# Mutating a minibinder against an IrrE N-terminal-like protein

The target was an IrrE N-terminal-like domain-containing protein from Caldicellulosiruptor hydrothermalis.

Target sequence: MRYKADEIERIVGKLINKCGRCSPYDIARENNIIVLKIPLGNVYGFYKHIKRNKFIFLNCDIDEQMQLLACSHELGHAVLHPKENTVWLQSFTLFSTNRLEIEANLFALSLLKHVSKFDYFALANLLRIPETIIKTSIGW

Starting binder, the first reference: QKKKLKKKLASIYKLLRKMLEEIFKERRKRNGKDEEDEEEEFEEILKELKEILKEFFEFQARNQ

Here is the predicted structure of the unmutated complex.
């Protein structure tokens, strides 16, 4: 399960087009992915696949912008790596740089560039996406 | 402590059950029929989610 940046952008574009909206919450609902907000302490969120059900857990105690970012990241797992066990999303500056997390971060970046209140490059740096992937993803 | 963790889990389990009941209620409306498999699936999913959250919060308690 390896995705190039342009493949991820294409997948995101199809999801937005099919849903008619770019919100990760609306895309999750349209794709039968259950989003649950609960207190998670220092973790932003995580993804779990249980039987036929996909669950995204988000920390209800963080601000709404960070919830949106976390949801977009976990949605990346739900779409790109639906059956993989993934790490908990802790601090965005403390991410593991493994391939699954890079792909989920790129998915989040690709989706959130359609949401006008995010600085695209600041977000990419926060998510620790390699610059070469960023340049390919944004058409550099 | 252990008592504080137990209270936290009890609160979260109550919230989790309420959220799942609403989700599965909406699923029944979309299907138009009640099915025994959905009731068994609900309880099994709830059990698995409780175990996941218990492990999550126990891990956080040890690492604080």
């Amino acid at each position: 399960m390896r995705y190039k940046a342009d493949e991820i952008e294409r997948i995101v574009g199809k999801l937005i087009n099919k849903c008619g909206r770019c919100s990760p919450y609306d895309i999750a609902r349209e794709n039968n992915i259950i989003v649950l907000k609960i207190p998670l302490g220092n973790v932003y969120g995580f993804y779990k696949h249980i039987k036929r059900n996909k669950f995204i857990f988000l920390n209800c105690d963080i601000d709404e912008q960070m919830q949106l970012l976390a949801c977009s990241h976990e949605l990346g797992h739900a779409v790109l790596h639906p059956k993989e066990n993934t790490v908990w999303l802790q601090s965005f500056t403390l991410f593991s740089t493994n391939r699954l997390e890079i792909e989920a971060n790129l998915f989040a970046l690709s989706l959130l560039k359609h949401v006008s209140k995010f600085d695209y490059f600041a977000l990419a740096n926060l998510l620790r996406i390699p610059e070469t992937i960023i340049k390919t993803s944004i058409g550099w | 402590q252990k008592k504080k963790l137990k209270k936290k889990l009890a609160s979260i389990y109550k919230l989790l059950r309420k959220m799942l009941e609403e989700i599965f209620k909406e699923r029944r409306k979309r299907n138009g029929k009640d099915e025994e498999d959905e009731e068994e699936e609900f309880e099994e999913i709830l059990k698995e989610l409780k175990e996941i959250l218990k492990e999550f919060f126990e891990f956080q308690a040890r690492n604080q």

Nothing was tested at the bench, so every structure and every change in binding here is a model's prediction.

1. Following L15Y, L49R, L53I and F59N, predicted binding to the target was sharply reduced. The mutant could not be placed reliably, so its contacts were unknown. In the reference, L49 on the binder's second helix lay against the target's I50, F55 and F57. A charged arginine probably suited that greasy strand surface poorly, though the other mutations may have contributed.

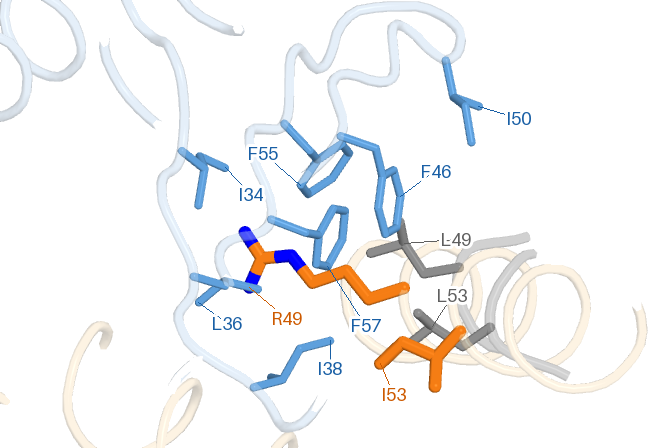
L49R and L53I near the target's I38, I50, F55 and F57, with old side chains in gray, new ones in orange and target residues in blue. These views use one predicted model apiece and draw its polar contacts as dashes; the text follows the consensus of the predictions, so the two can differ.

2. Set against the reference, the I23L, R27Y, Q60W mutant was predicted to bind far more weakly. It too had no dependable bound structure. The binder's R27 had hydrogen-bonded to the target's N53, and Q60 to the target's N42 and L40 backbone. Bulky rings may have been unable to reproduce those bonds.

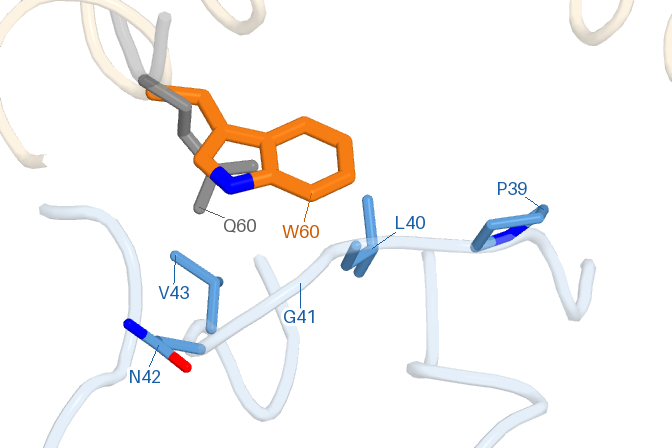
Q60W beside target residues P39 through V43.

3. With M19F, R27N and Q60M introduced, the binder's computed affinity fell steeply. The model settled on no clear arrangement. M19, on the first helix, had rested on the target's L36. Methionine at 60 lacked glutamine's hydrogen-bonding amide, and asparagine at 27 lacked arginine's reach, either of which could have mattered.

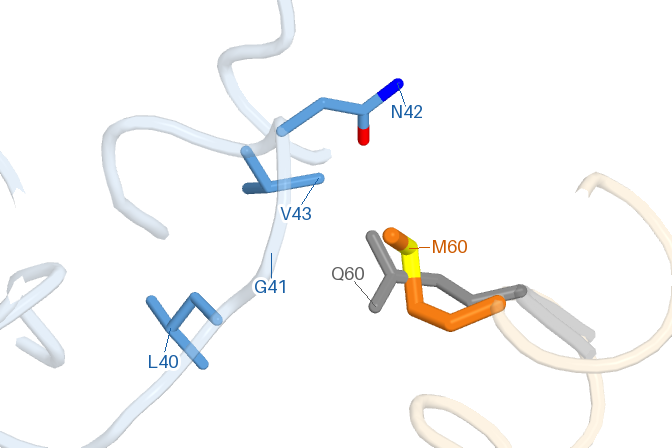
Q60M with the target's L40, G41, N42 and V43.

4. The L15E, R30Y, I52L, F59L mutant was a much weaker binder than the reference in the prediction. Its position on the target was uncertain. The binder's L15 and R30 had only grazed the target, while I52 had met target residues F46, K48 and I50, and F59 had leaned on W88. Those old contacts did not single out a cause.

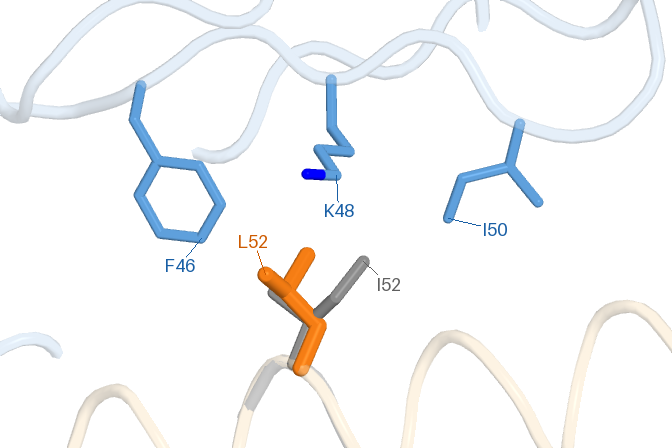
I52L next to the target's F46, K48 and I50.

5. With M19Q, L49I and I52E, the model suggested that engagement with the target intensified. The binder's Q19 traded contact with the target's L36 for a hydrogen bond to the K37 backbone. I49 kept the target's F55 and F57 but left I50, and E52 formed a salt bridge with the target's K48. First-helix residues I12, L15 and L16 also gained nonpolar contacts. Giving polar target groups a partner plausibly helped, and this mutant became the reference.

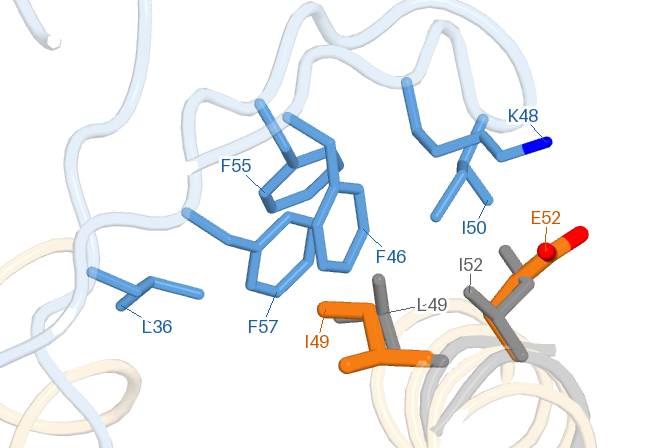
L49I and I52E among the target's F46, K48, I50, F55 and F57.

6. After I12L, I23M, E52Q and F56D, modelled binding dropped a long way. The binder's L12 and M23 kept their predecessors' partners, but neutral Q52 lost the salt bridge to the target's K48. F56 had covered the target's L40, V43, F46 and W88, whereas the short, charged D56 reached only W88. Uncovering that hydrophobic patch was a likely cost.

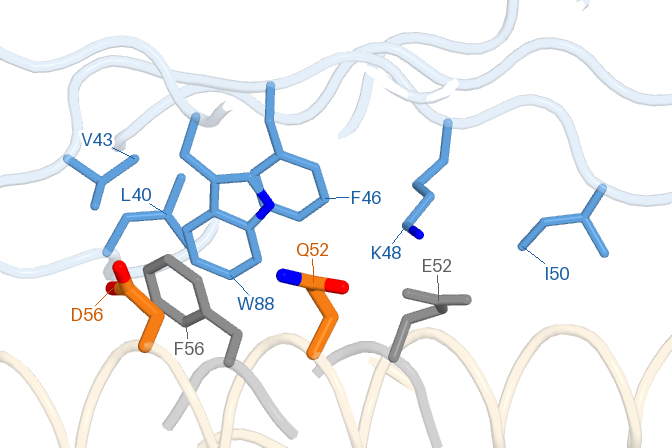
F56D and E52Q with the target's L40, V43, F46, K48 and W88.

7. Compared with the reference, the E44M, E52Y, L53H, F57Y mutant was expected to bind much less tightly. The binder's M44 lay against the target's K51, and Y52 reached F46 and hydrogen-bonded to W88, but the salt bridge with K48 was gone. Polar H53 only brushed the target's I38, where leucine had sat snugly, and Y57 had no lasting partner. The new contacts apparently did not make up for the losses.

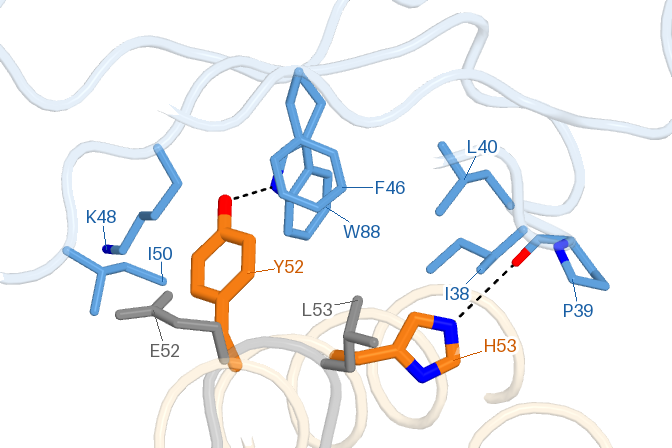
E52Y and L53H near the target's I38, F46, K48 and W88.

8. Once K33Q, D34T, I45N and E48I were introduced, predicted affinity rose. Binder positions 33 and 34, in the loop between the helices, had no steady hold on the target before or after. N45 stayed against the target's F55 and added a hydrogen bond to N53. I48 met the target's I50 and K51 as glutamate had, but offered I50 a more hydrophobic neighbor. Either helix mutation could have helped, and all four were carried into the new reference.

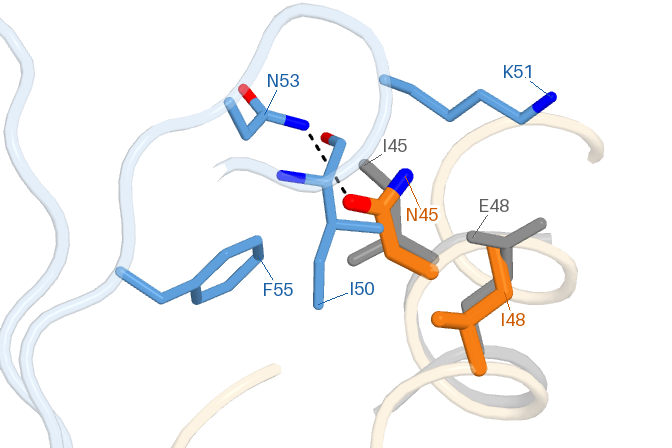
I45N and E48I beside the target's I50, K51, N53 and F55.

9. The L20Q, E26K, E41D, E52Q mutant was computed to be a far weaker binder than the reference. No trustworthy complex emerged. The binder's L20 had touched the target's F55, E41 had paired with R52 and N53, and E52 with K48. Making the first polar, shortening the second and neutralizing the third may have loosened several anchors together.

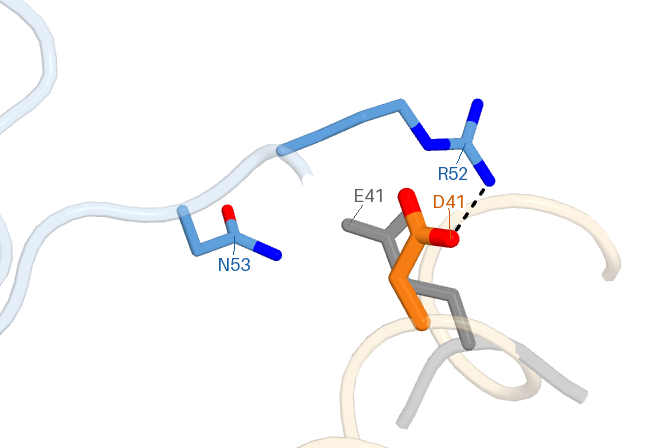
E41D next to the target's R52 and N53.

10. With I12L, R30D and Q60W, engagement with the target faded markedly in the model. The binder's L12 kept the target's I38 but lost P39, and D30 gave up arginine's hydrogen bond to the target's N32. W60 rested against the target's N42 without bonding to it, while the neighboring binder residue F59 came away from W88. Extra bulk seemed a poor substitute for the polar contacts.

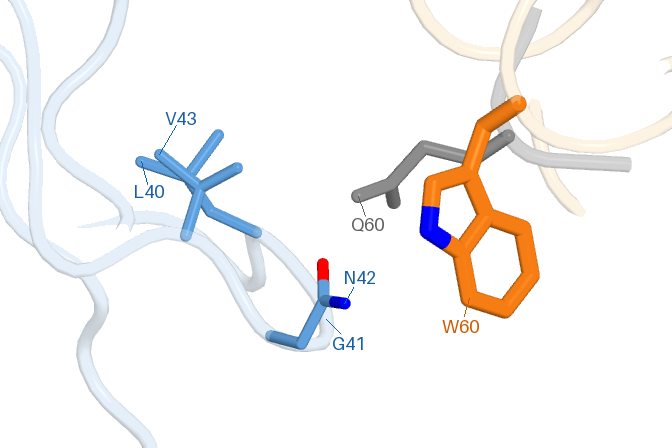
Q60W alongside the target's L40, G41, N42 and V43.

11. Following Q19Y, R27A, R30K and E44H, predicted binding was greatly reduced. The model could not locate this mutant with confidence. All four original residues had made polar contacts with the target: Q19 to the K37 backbone, R27 to N53, R30 to N32, and E44 through a salt bridge to K51. Disturbing them together was probably too much.

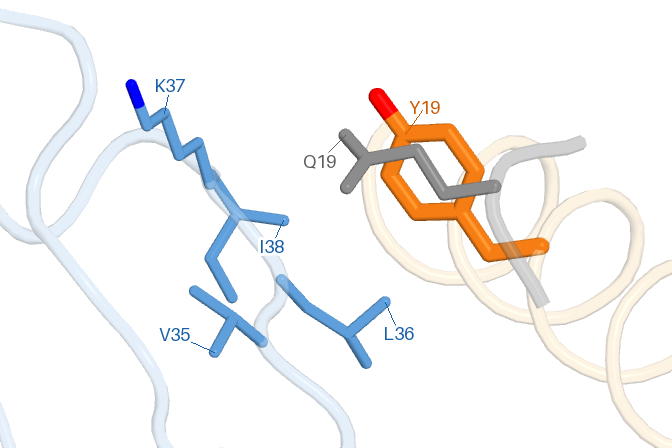
Q19Y by the target's V35, L36, K37 and I38.

12. Next to the reference, the I23V, E55D, F56L, F59Y mutant was predicted to bind more tightly. The binder's V23 kept the target's I34, Y59 kept W88, and D55 newly touched W88. L56 held the target's L40, V43 and W88 and regained F46, which phenylalanine had lost in mutant 8. The binder's E52 also gained contact with F46 and a hydrogen bond to W88. A smaller hydrophobic residue at 56 may have let this region fit more closely. These mutations joined the reference.

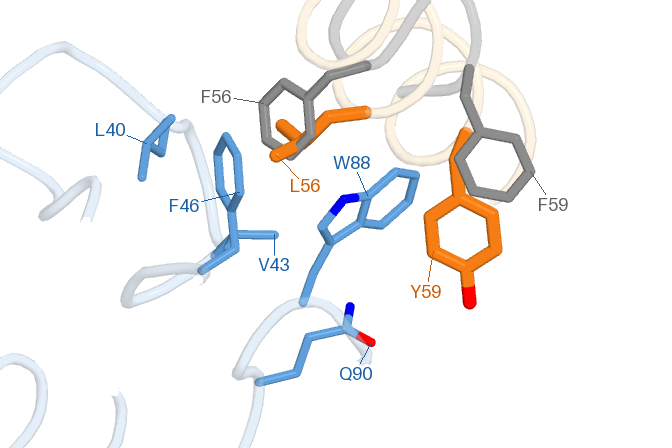
F56L and F59Y with the target's L40, V43, F46 and W88.

13. With R27L, I49V, L56Y and Q60Y in place, computed affinity fell heavily. The binder's L27 touched the target's I34 instead of bonding to N53, and the smaller V49 no longer reached I50. Y56 hydrogen-bonded to the target's L40 backbone but lost F46. Y60 still bonded to the target's N42, yet gave up glutamine's hold on L40 and G41. The tyrosines may have fitted this loop less well.

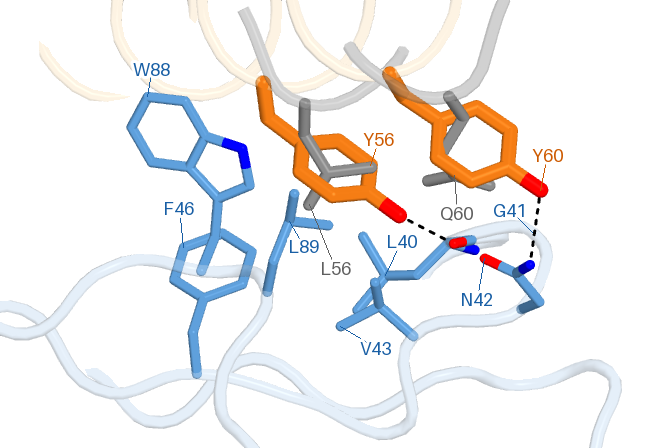
L56Y and Q60Y near the target's L40, G41, N42, F46 and W88.

14. The E41D, I48M, E52Q, D55H mutant came out of the prediction as a weaker binder than the reference. The binder's D41 kept its salt bridge to the target's R52 but lost N53, and M48 stayed on I50. Q52 retained the target's F46 without the bonds to K48 and W88, and H55 hardly reached W88. Weakened polar links were a plausible explanation.

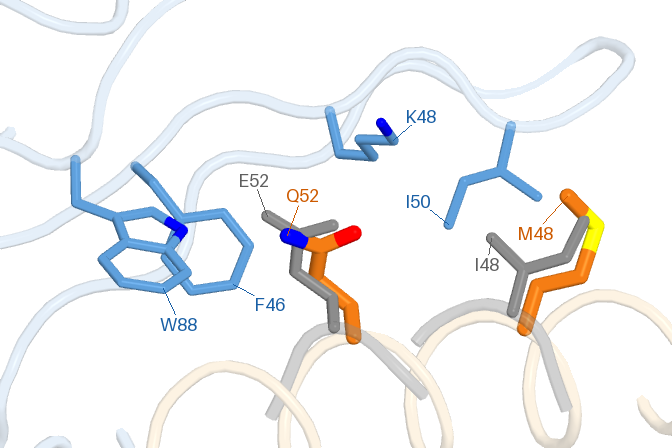
E52Q and I48M beside the target's F46, K48, I50 and W88.

15. With E41Q, E52P, L53A and F57L, predicted engagement with the target declined. The binder's Q41 and L57 made no lasting contacts, and A53 largely withdrew from the target's I38 and F46. P52 touched the target's F46, K48, I50 and F57, but could not form a salt bridge, and proline tends to disrupt a helix. Broader nonpolar contact there did not appear to offset the losses.

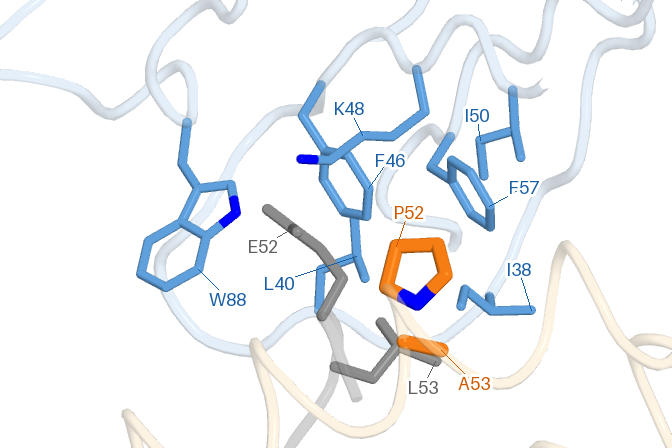
E52P and L53A among the target's I38, F46, K48, I50 and F57.

16. After R27S, E41D, D55I and F57D, modelled binding was severely reduced. This time the binder's D41 kept both R52 and N53 on the target, and I55 stayed on W88. However, S27 lost the bond to the target's N53, D57 left L40, and the binder's E38 lost its salt bridge to R52. The trouble may therefore have lain away from position 41.

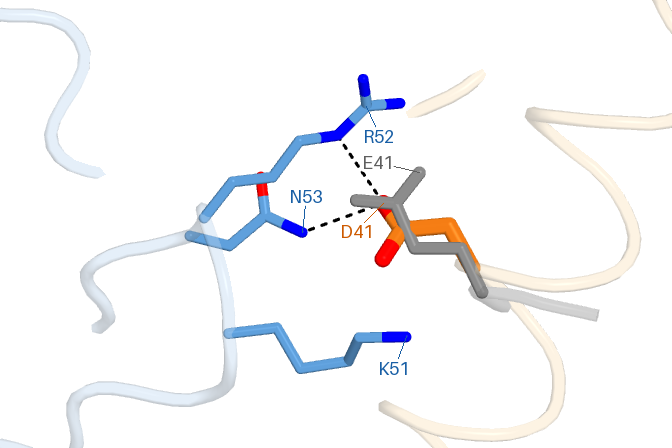
E41D with the target's K51, R52 and N53.

17. Relative to the reference, the E22K, R27F, E41A, E52I mutant was expected to bind more weakly. The binder's K22, like the glutamate before it, had no regular target partner. F27 touched the target's I34 in place of N53, A41 lost R52 and N53, and I52 lay on F46 and K48 without polar bonds. The binder's E38 and E44 also lost their salt bridges, so a broad loss of charge pairing was the likely cause.

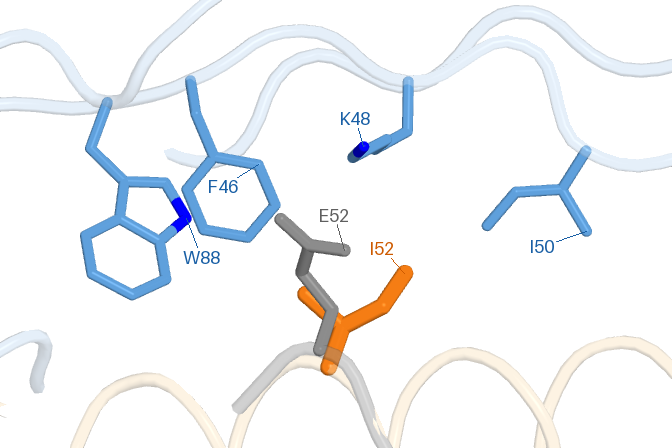
E52I next to the target's F46, K48, I50 and W88.

The best design overall was mutant 12, which also carried the mutations of mutants 5 and 8. It was predicted to bind far better than the starting binder, with a confidently modelled interface.

Final sequence: QKKKLKKKLASIYKLLRKQLEEVFKERRKRNGQTEEDEEEEFEENLKIIKEELKDLFEYQARNQ

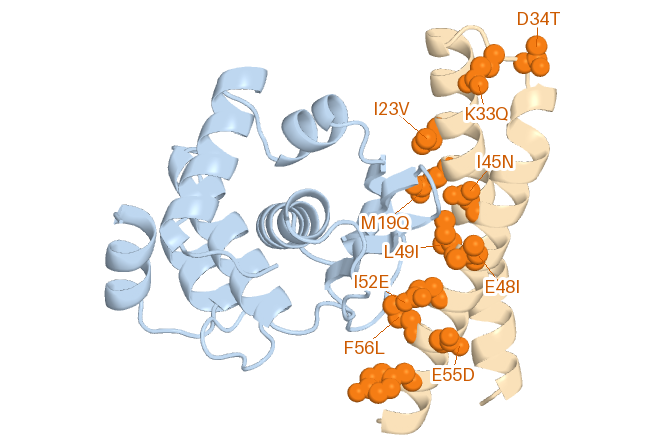
The whole final complex, with the target in pale blue, the binder in pale orange and side chains that differ from the start as orange spheres.

Mutations always came in groups, so the lesson at any one position is an inference. The predictions favored a hydrophobic center on the binder's second helix: I48 and I49 over the target's I50, with I49 also on F55 and F57; L53 on I38 and F46; L56 on L40, V43, F46 and W88; and F57 on L40. D55 and aromatic Y59 flanked the target's W88. From the first helix, nonpolar I12, L15, L20 and V23 covered the target's P39, I38, F55 and I34, respectively.

Around that center, the predictions favored well-matched polar groups. The binder's E38 and E41 paired with the target's R52, E44 with K51, and E52 with K48 and W88. Binder amides supplied hydrogen bonds, Q19 to the target's K37 backbone, N45 to N53, and Q60 to the backbone of L40 and N42. The binder's R27 also bonded to N53, and every mutant that replaced it fared worse, even though it sat near the like-charged R52 of the target.

On this predicted evidence, the changes to avoid were a charge at binder positions 49, 56 or 57, a small or polar residue at 53, loss of the glutamate at 41 or 52, and a bulky ring in place of Q19 or Q60.